The target is a bacterial JAB1/Mov34/MPN/PAD-1 ubiquitin protease.

Target sequence: MIIINQQQIQEIVRHSRDCLPNEGCGLLGGIWAGECKMVKKVYLMRNIDESPEHFSMDAREQFAAVADMRKNGWNLLGNFHSHPATPSRPSLEDVRLAFDPSLSYLILSLLQPDCPVLNSFLICSNDVKKEKMIHSEWVPYG

Starting nanobody, numbered sequentially along the chain: QVQLQESGGGLVQPGGSLRLSCAASGTTFGFILMGWYRQAPGKERELVASILLSRAPNYAESVEGRFTISRDNVKNTLYLQMNSLKPEDTAMYYCRDFQSDSWGQGTQVTVSS

This is the structural model for those sequences.
């Protein structure tokens, strides 16, 4: 399961709305607490495809995000992208490109822009499972 | 700690092929962001190819179309298929895991007649 707070969710929503009509994207860094993933930072990324139907992230931006994770003692937990015109479900391409079963794949639907829907998925080969996502309002800061 | 071990280097004639391997171990999950670097004598280490969270691998312009990076997630092994080798490809080749900032010891590739 994955824990994400309201500020982090709003960063994803705001960024993804700002990318319309294109897909927004980014990375999630944080820690493992047993089987639980705790998101510590959302890394907002530019979609270099500039497409409403797919995304790519710049290599140097990915290296910088991973270096920041390493500096803070964090791991890569997953990524996110938005669907401007479809529900929060992985496309066939999303499943084909998702080759690491340990990562969380967050998908934000902006099908109804005033009512965004965010879900997390685990993808192992052809098997897609919805991951339990805990929305934290009160996260102690360390 | 992450440990990386390169193999598959050697001496080859111009126009030949080599396949480098990088075996990875010592992590709690898979190797997601990895790359190959090379360093020729008297030059700085340069990124040759990388696998990212992207639709396609990234290549240096000097090797695009000749080199192919790939990964076997079951074996935790990164590969570099090098075709149409040129003398300027002569270098020590290093594998890197970007997340841990770990490097292998390197494998020598020498392209000469």
């Amino acid at each position: 399961m994955i824990i994400i707070n309201q500020q982090q969710i709003q960063e994803i929503v705001r960024h993804s709305r700002d990318c319309l009509p294109n897909e927004g994207c980014g990375l999630l860094g944080g820690i493992w607490a047993g089987e639980c993933k705790m998101v510590k930072k959302v890394y907002l990324m530019r979609n270099i495809d500039e497409s409403p139907e797919h995304f790519s992230m710049d290599a140097r931006e990915q290296f910088a995000a991973v270096a920041d994770m390493r500096k803070n003692g964090w791991n890569l937990l997953g990524n996110f992208h938005s669907h401007p015109a479809t529900p929060s479900r992985p496309s066939l391409e999303d499943v084909r490109l998702a080759f690491d079963p340990s990562l969380s794949y967050l998908i934000l639907s902006l099908l109804q822009p005033d009512c965004p829907v965010l879900n997390s998925f685990l993808i192992c080969s052809n098997d897609v499972k919805k991951e339990k996502m805990i929305h934290s309002e009160w996260v102690p800061y360390g | 700690q992450v440990q990386l071990q390169e193999s598959g280097g050697g001496l080859v004639q111009p126009g030949g092929s080599l396949r480098l391997s990088c075996a990875a171990s010592g992590t709690t999950f898979g190797f997601i962001l990895m790359g190959w670097y090379r360093q020729a004598p008297g030059k700085e280490r340069e990124l040759v190819a990388s696998i990212l969270l992207s639709r396609a691998p990234n290549y240096a312009e000097s090797v695009e179309g000749r080199f192919t990076i790939s990964r076997d997630n079951v074996k935790n092994t990164l590969y570099l298929q090098m075709n149409s080798l040129k003398p300027e490809d002569t270098a020590m080749y290093y594998c890197r895991d970007f997340q841990s900032d770990s490097w292998g010891q390197g494998t020598q590739v020498t392209v000469s007649s």

All structures and outcomes here come from computer modelling and remain untested by experiment.

## Mutant 1: position 29

We change F to R at position 29, in the binder's CDR1. Which way does predicted binding move?

Result: Upward; modelled binding improves.

F29 rests against target N75. Arginine instead lies against target W32 and hydrogen-bonds to the backbone of G34, while binder Q99 gains a bond to the target's W74 backbone. A long side chain with a polar tip probably suits this mixture of aromatic surface and backbone. This mutant becomes the template, the best design so far.

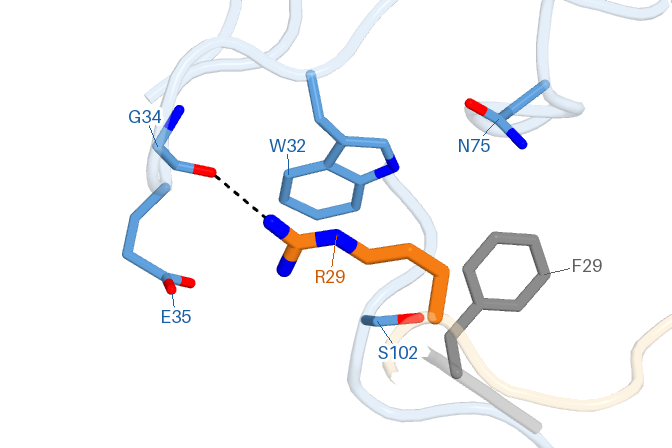
F to R at position 29, with the old side chain gray, the new one orange, and target residues including W32, G34 and N75 blue. Dashes in these pictures mark polar contacts in a single prediction; the description keeps to bonds found in a majority of the models.

## Mutant 2: position 55

Is R to L at position 55, in CDR2, a predicted downgrade from the template?

Result: Yes, a large computed downgrade.

R55 forms salt bridges with target D49 and E93 and leans on H54, F55 and L97. Leucine cannot pair with those acids, which may explain the loss. The mutant has no reliable modelled placement, so its contacts are unknown.

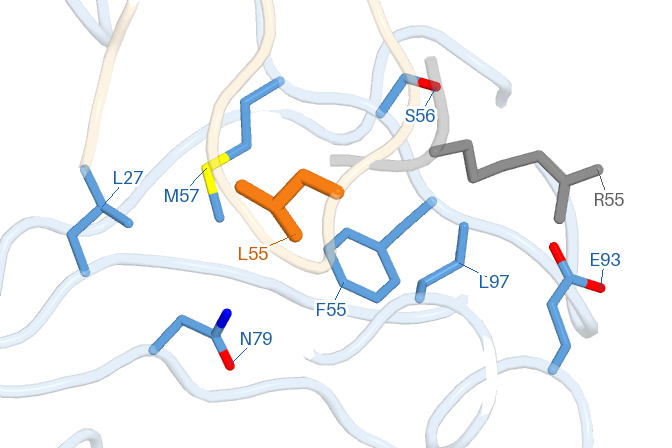
R to L at position 55, near target F55, E93 and L97.

## Mutant 3: positions 29 and 53

Do R to Y at position 29 and L to S at position 53, in CDR2, leave predicted binding better or worse?

Result: Far worse, in the model.

Tyrosine gives up arginine's contacts with target W32 and G34, only grazing N75 and D100. Serine exchanges leucine's packing against target L27, L76, F99 and L103 for a hydrogen bond to N79. Either substitution could be responsible, and the template stays.

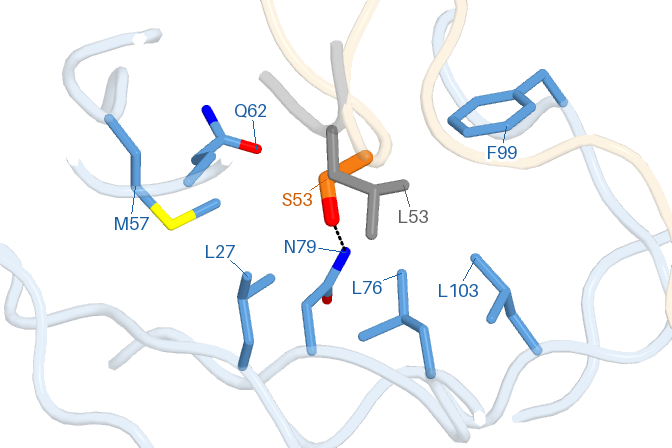
L to S at position 53, near target L27, L76, N79 and F99.

## Mutant 4: positions 99 and 100

In CDR3, we change Q to Y at position 99 and S to D at position 100. Is that a predicted gain, loss or neutral move?

Result: A large predicted loss.

In the template, Q99 hydrogen-bonds to the backbone of target W74 and L76, while S100 just brushes target R70. Aspartate could in principle pair with that arginine, but the model cannot place this mutant with confidence. We keep neither substitution.

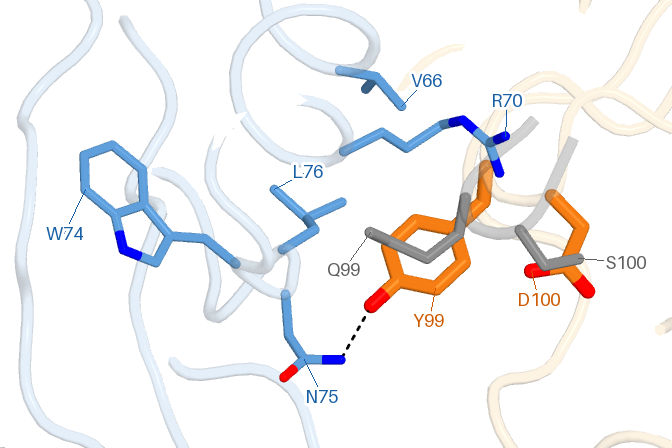
Q to Y at position 99 and S to D at position 100, near target R70, W74 and L76.

## Mutant 5: position 99

Would Y in place of Q at position 99, on its own, tighten or loosen the modelled grip?

Result: Loosen it greatly, the model predicts.

Tyrosine settles against target N75 without either backbone bond, and binder R29 loses its bond to target G34. Glutamine's amide, which can both donate and accept hydrogen bonds, seems well matched to this stretch of backbone. This substitution alone could account for the previous loss.

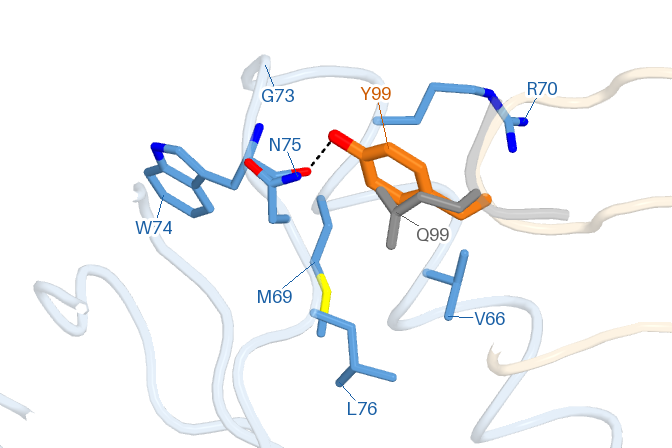
Q to Y at position 99, near target W74, N75 and L76.

## Mutant 6: positions 54 and 100

Would you keep or drop S to F at position 54, in CDR2, combined with S to K at position 100?

Result: Drop it; predicted binding suffers badly.

Binder residue 54 moves from target S56 to F55 and Y105, while lysine, like serine, hardly reaches target R70. Binder Q99 loses both backbone bonds. The ring may displace the binder, or lysine may be repelled by R70; the pair cannot tell us which.

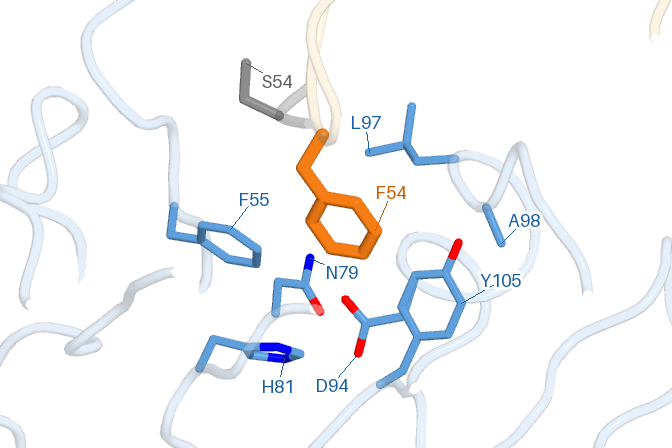
S to F at position 54, near target F55 and Y105.

## Mutant 7: positions 52 and 53

With L to N at position 52 and L to F at position 53, both in CDR2, does predicted binding rise or fall?

Result: Neither; computed binding stays about level.

Asparagine hydrogen-bonds to target Q62 but gives up leucine's contacts with A59 and F63. Phenylalanine retains target L27, L76 and L103, adds M57 and N79, and leaves F99. Elsewhere, hydrogen bonds both form and break, so the effects may cancel. The template stands.

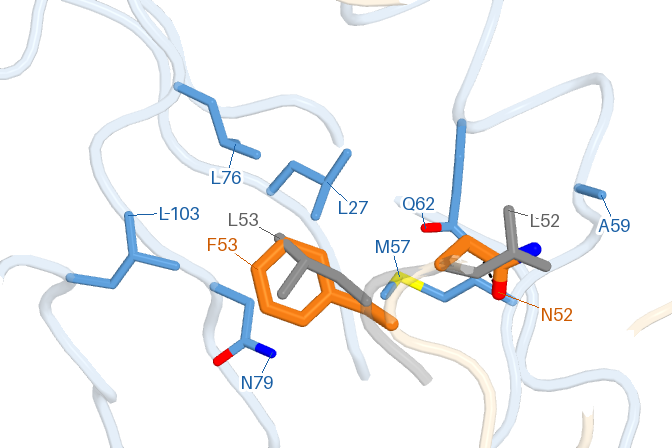
L to N at position 52 and L to F at position 53, near target L27, Q62 and L76.

## Mutant 8: position 50

Should we expect S to D at position 50, in CDR2, to be a downgrade?

Result: Yes, a predicted downgrade.

Serine sits against target F63, whereas aspartate only skims F63 and A59. Binder N58 also loses touch with target A59. A charge is probably costly beside this nonpolar helix face, where nothing compensates for the water it must shed.

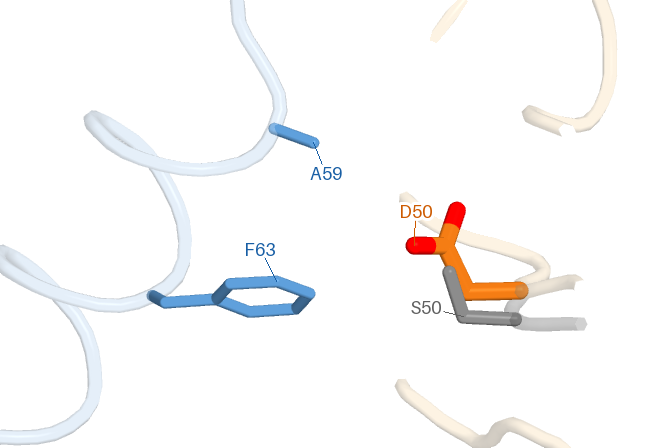
S to D at position 50, near target A59 and F63.

## Mutant 9: positions 50 and 52

Is predicted binding better or worse with S to F at position 50 and L to V at position 52?

Result: Much worse, by the prediction.

Phenylalanine covers target A59 as well as F63, but the shorter valine loses both and retains only Q62. Binder L53 also leaves target L27. Crowding at 50 and lost reach at 52 are both plausible causes, and we keep neither substitution.

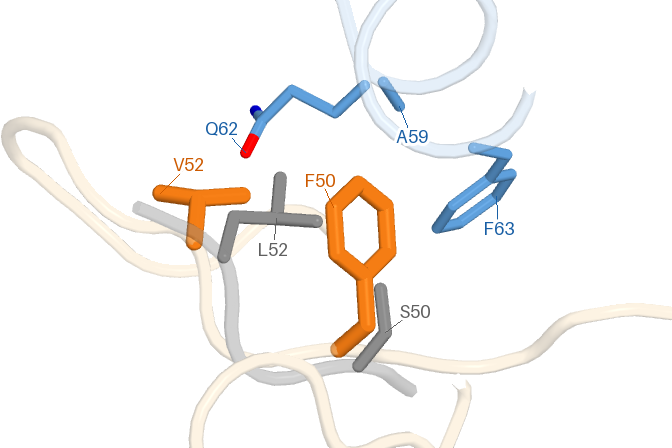
S to F at position 50 and L to V at position 52, near target A59, Q62 and F63.

## Mutant 10: positions 54 and 56

How would you label S to G at position 54 with A to R at position 56, in CDR2: gain, loss or neutral?

Result: A gain in predicted binding.

Alanine has no consistent partner, but arginine forms a salt bridge with target D49. Glycine gives up serine's contact with target S56 and lies lightly by F55 and L97. The added charge pair and a more flexible loop may both help, though neither is tested alone. This is the new template.

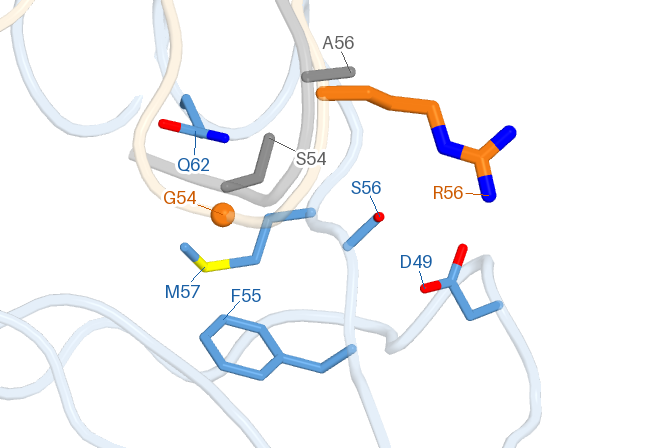
S to G at position 54 and A to R at position 56, near target D49, F55 and S56.

## Mutant 11: position 98

Does F to A at position 98, in CDR3, tighten or loosen the predicted hold?

Result: Neither, likely; modelled binding is about equal.

Alanine still touches target F63 and keeps the backbone hydrogen bond to R70, which needs no particular side chain. Binder L33 now reaches F63 too, perhaps making up for the missing ring. The template retains F98.

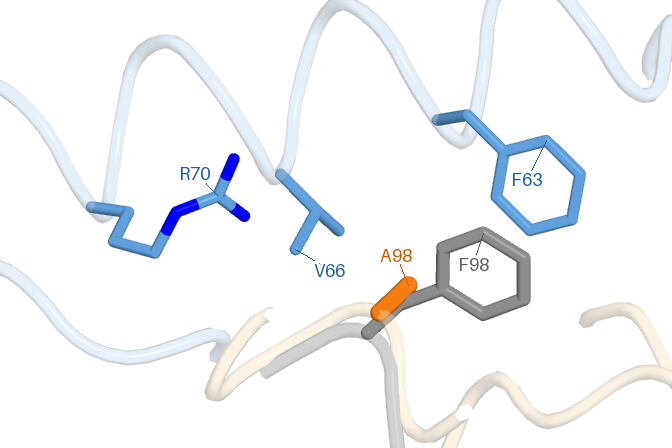
F to A at position 98, near target F63 and R70.

## Mutant 12: positions 54 and 98

Do we keep G to Y at position 54 together with F to Y at position 98?

Result: Drop it; computed binding declines.

Y98 repeats phenylalanine's contacts. Y54, unlike glycine, presses against target F55, L97 and Y105 and hydrogen-bonds to N79, but binder R55 loses target H54 and its salt bridge to E93. Bulk at 54 may disturb its neighbor, although both aromatic substitutions there come with a second change.

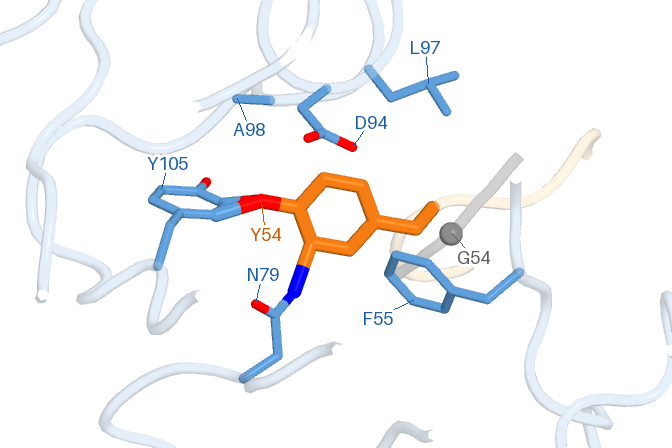
G to Y at position 54, near target F55, N79, L97 and Y105.

## Mutant 13: position 53

Now take L to S at position 53 alone. In which direction does predicted binding go?

Result: Upward; the model predicts an improvement.

Leucine contacts target L27, L76 and F99. Serine instead hydrogen-bonds to target Y105 and the backbone of F99 and D100, and binder G54 forms a backbone bond with target L97. The loop appears to reseat around the small hydroxyl side chain. Mutant 3 also carries this serine, but with Y29 and without G54 or R56, so context probably matters. This mutant becomes the template.

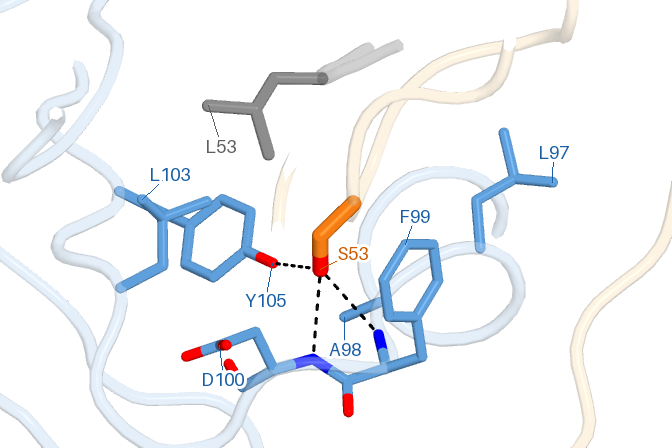
L to S at position 53, with the old binder laid onto the new pose, near target F99, D100 and Y105.

## Mutant 14: position 53

Would S to H at position 53 count as a predicted downgrade?

Result: Yes, modelled binding weakens.

Histidine keeps the bonds to the target's F99 and D100 backbone and adds contact with A98 and L103. However, the bond to Y105 disappears, and binder I51 leaves target F99. The ring may fit this polar niche less well than serine, which stays.

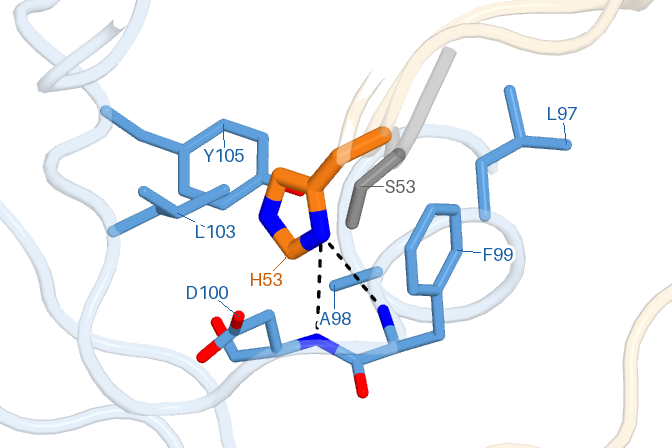
S to H at position 53, near target F99, D100 and Y105.

## Mutant 15: positions 32 and 53

With I to V at position 32, in CDR1, and S to R at position 53, should we expect better or worse binding?

Result: Far worse predicted binding.

Valine keeps target L76 but loses D100 and L103. Arginine forms a salt bridge with target D100 and a hydrogen bond to S102, yet all of serine's hydrogen bonds vanish, along with binder G54's bond to target L97. The long side chain may unseat the loop, though valine could contribute. The template is unchanged.

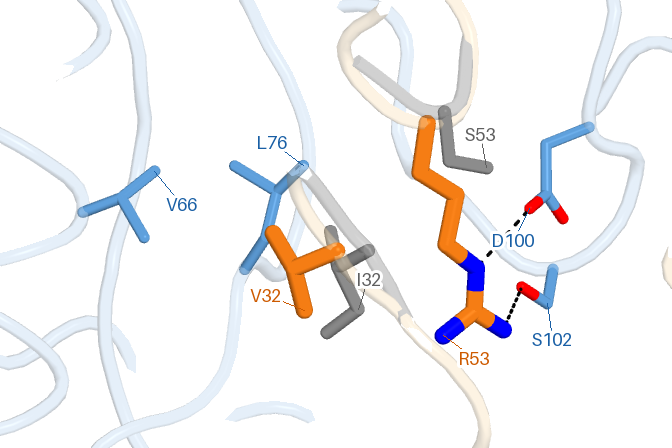
I to V at position 32 and S to R at position 53, with the old binder laid onto the new pose, near target L76, D100 and S102.

## Mutant 16: positions 32 and 55

Is I to V at position 32 with R to L at position 55 a predicted gain, loss or neutral move?

Result: A computed gain.

Here valine retains isoleucine's contacts with target L76, D100 and L103. Leucine surrenders arginine's salt bridge, by now with target D94, and its bond to the F55 backbone, but nestles among F55, M57, Q62 and N79. Binder L52 gains target L27, Q62 and L76.

Unlike in mutant 2, binder R56 is present and pairs with target D49 and E93, which may free position 55 for nonpolar packing. Neither substitution can be credited alone, and both are kept.

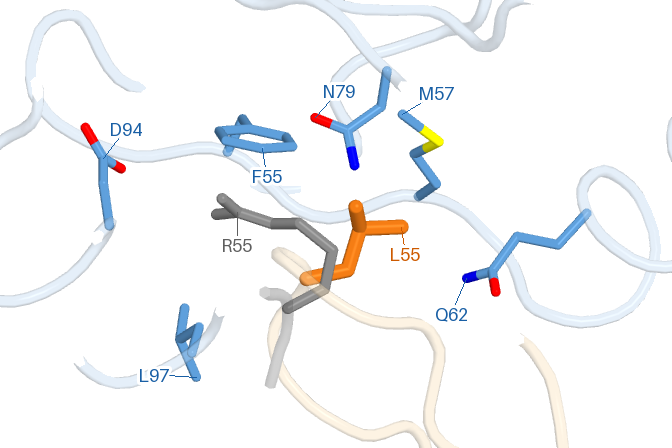
R to L at position 55, near target F55, M57, Q62 and N79.

## What the predictions favor

Mutant 16 is the best design overall, with a confidently modelled interface and far better predicted binding than the start. It carries the new residues R29, V32, S53, G54, L55 and R56.

Final sequence: QVQLQESGGGLVQPGGSLRLSCAASGTTRGFVLMGWYRQAPGKERELVASILSGLRPNYAESVEGRFTISRDNVKNTLYLQMNSLKPEDTAMYYCRDFQSDSWGQGTQVTVSS

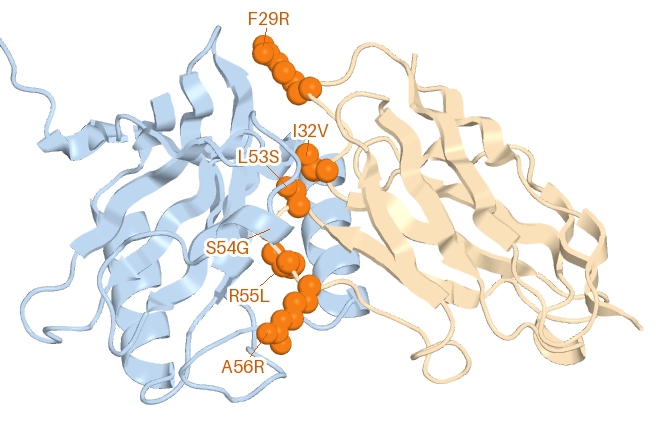
The final complex, with the target pale blue, the binder pale orange, and side chains that differ from the start as orange spheres.

CDR2 carries much of the modelled interface. The predictions favor a small hydroxyl at 53 for target Y105 and the F99 and D100 backbone, glycine at 54, and an arginine facing target D49 and E93. With that arginine at 56, leucine suits position 55, against target F55 and M57.

On either side, they favor R29 for target W32 and G34, and Q99 for the target's W74 and L76 backbone. Nonpolar side chains at 32, 33, 47 and 52 cover the surface around target F63, V66 and L76, while position 98 can do without its ring.

They disfavor aspartate at 50, tyrosine at 99, larger side chains at 53 once the loop has reseated, and leaving the target's acidic patch without an arginine. Rings at 50 and 54 are also suspect, though seen only in double mutants.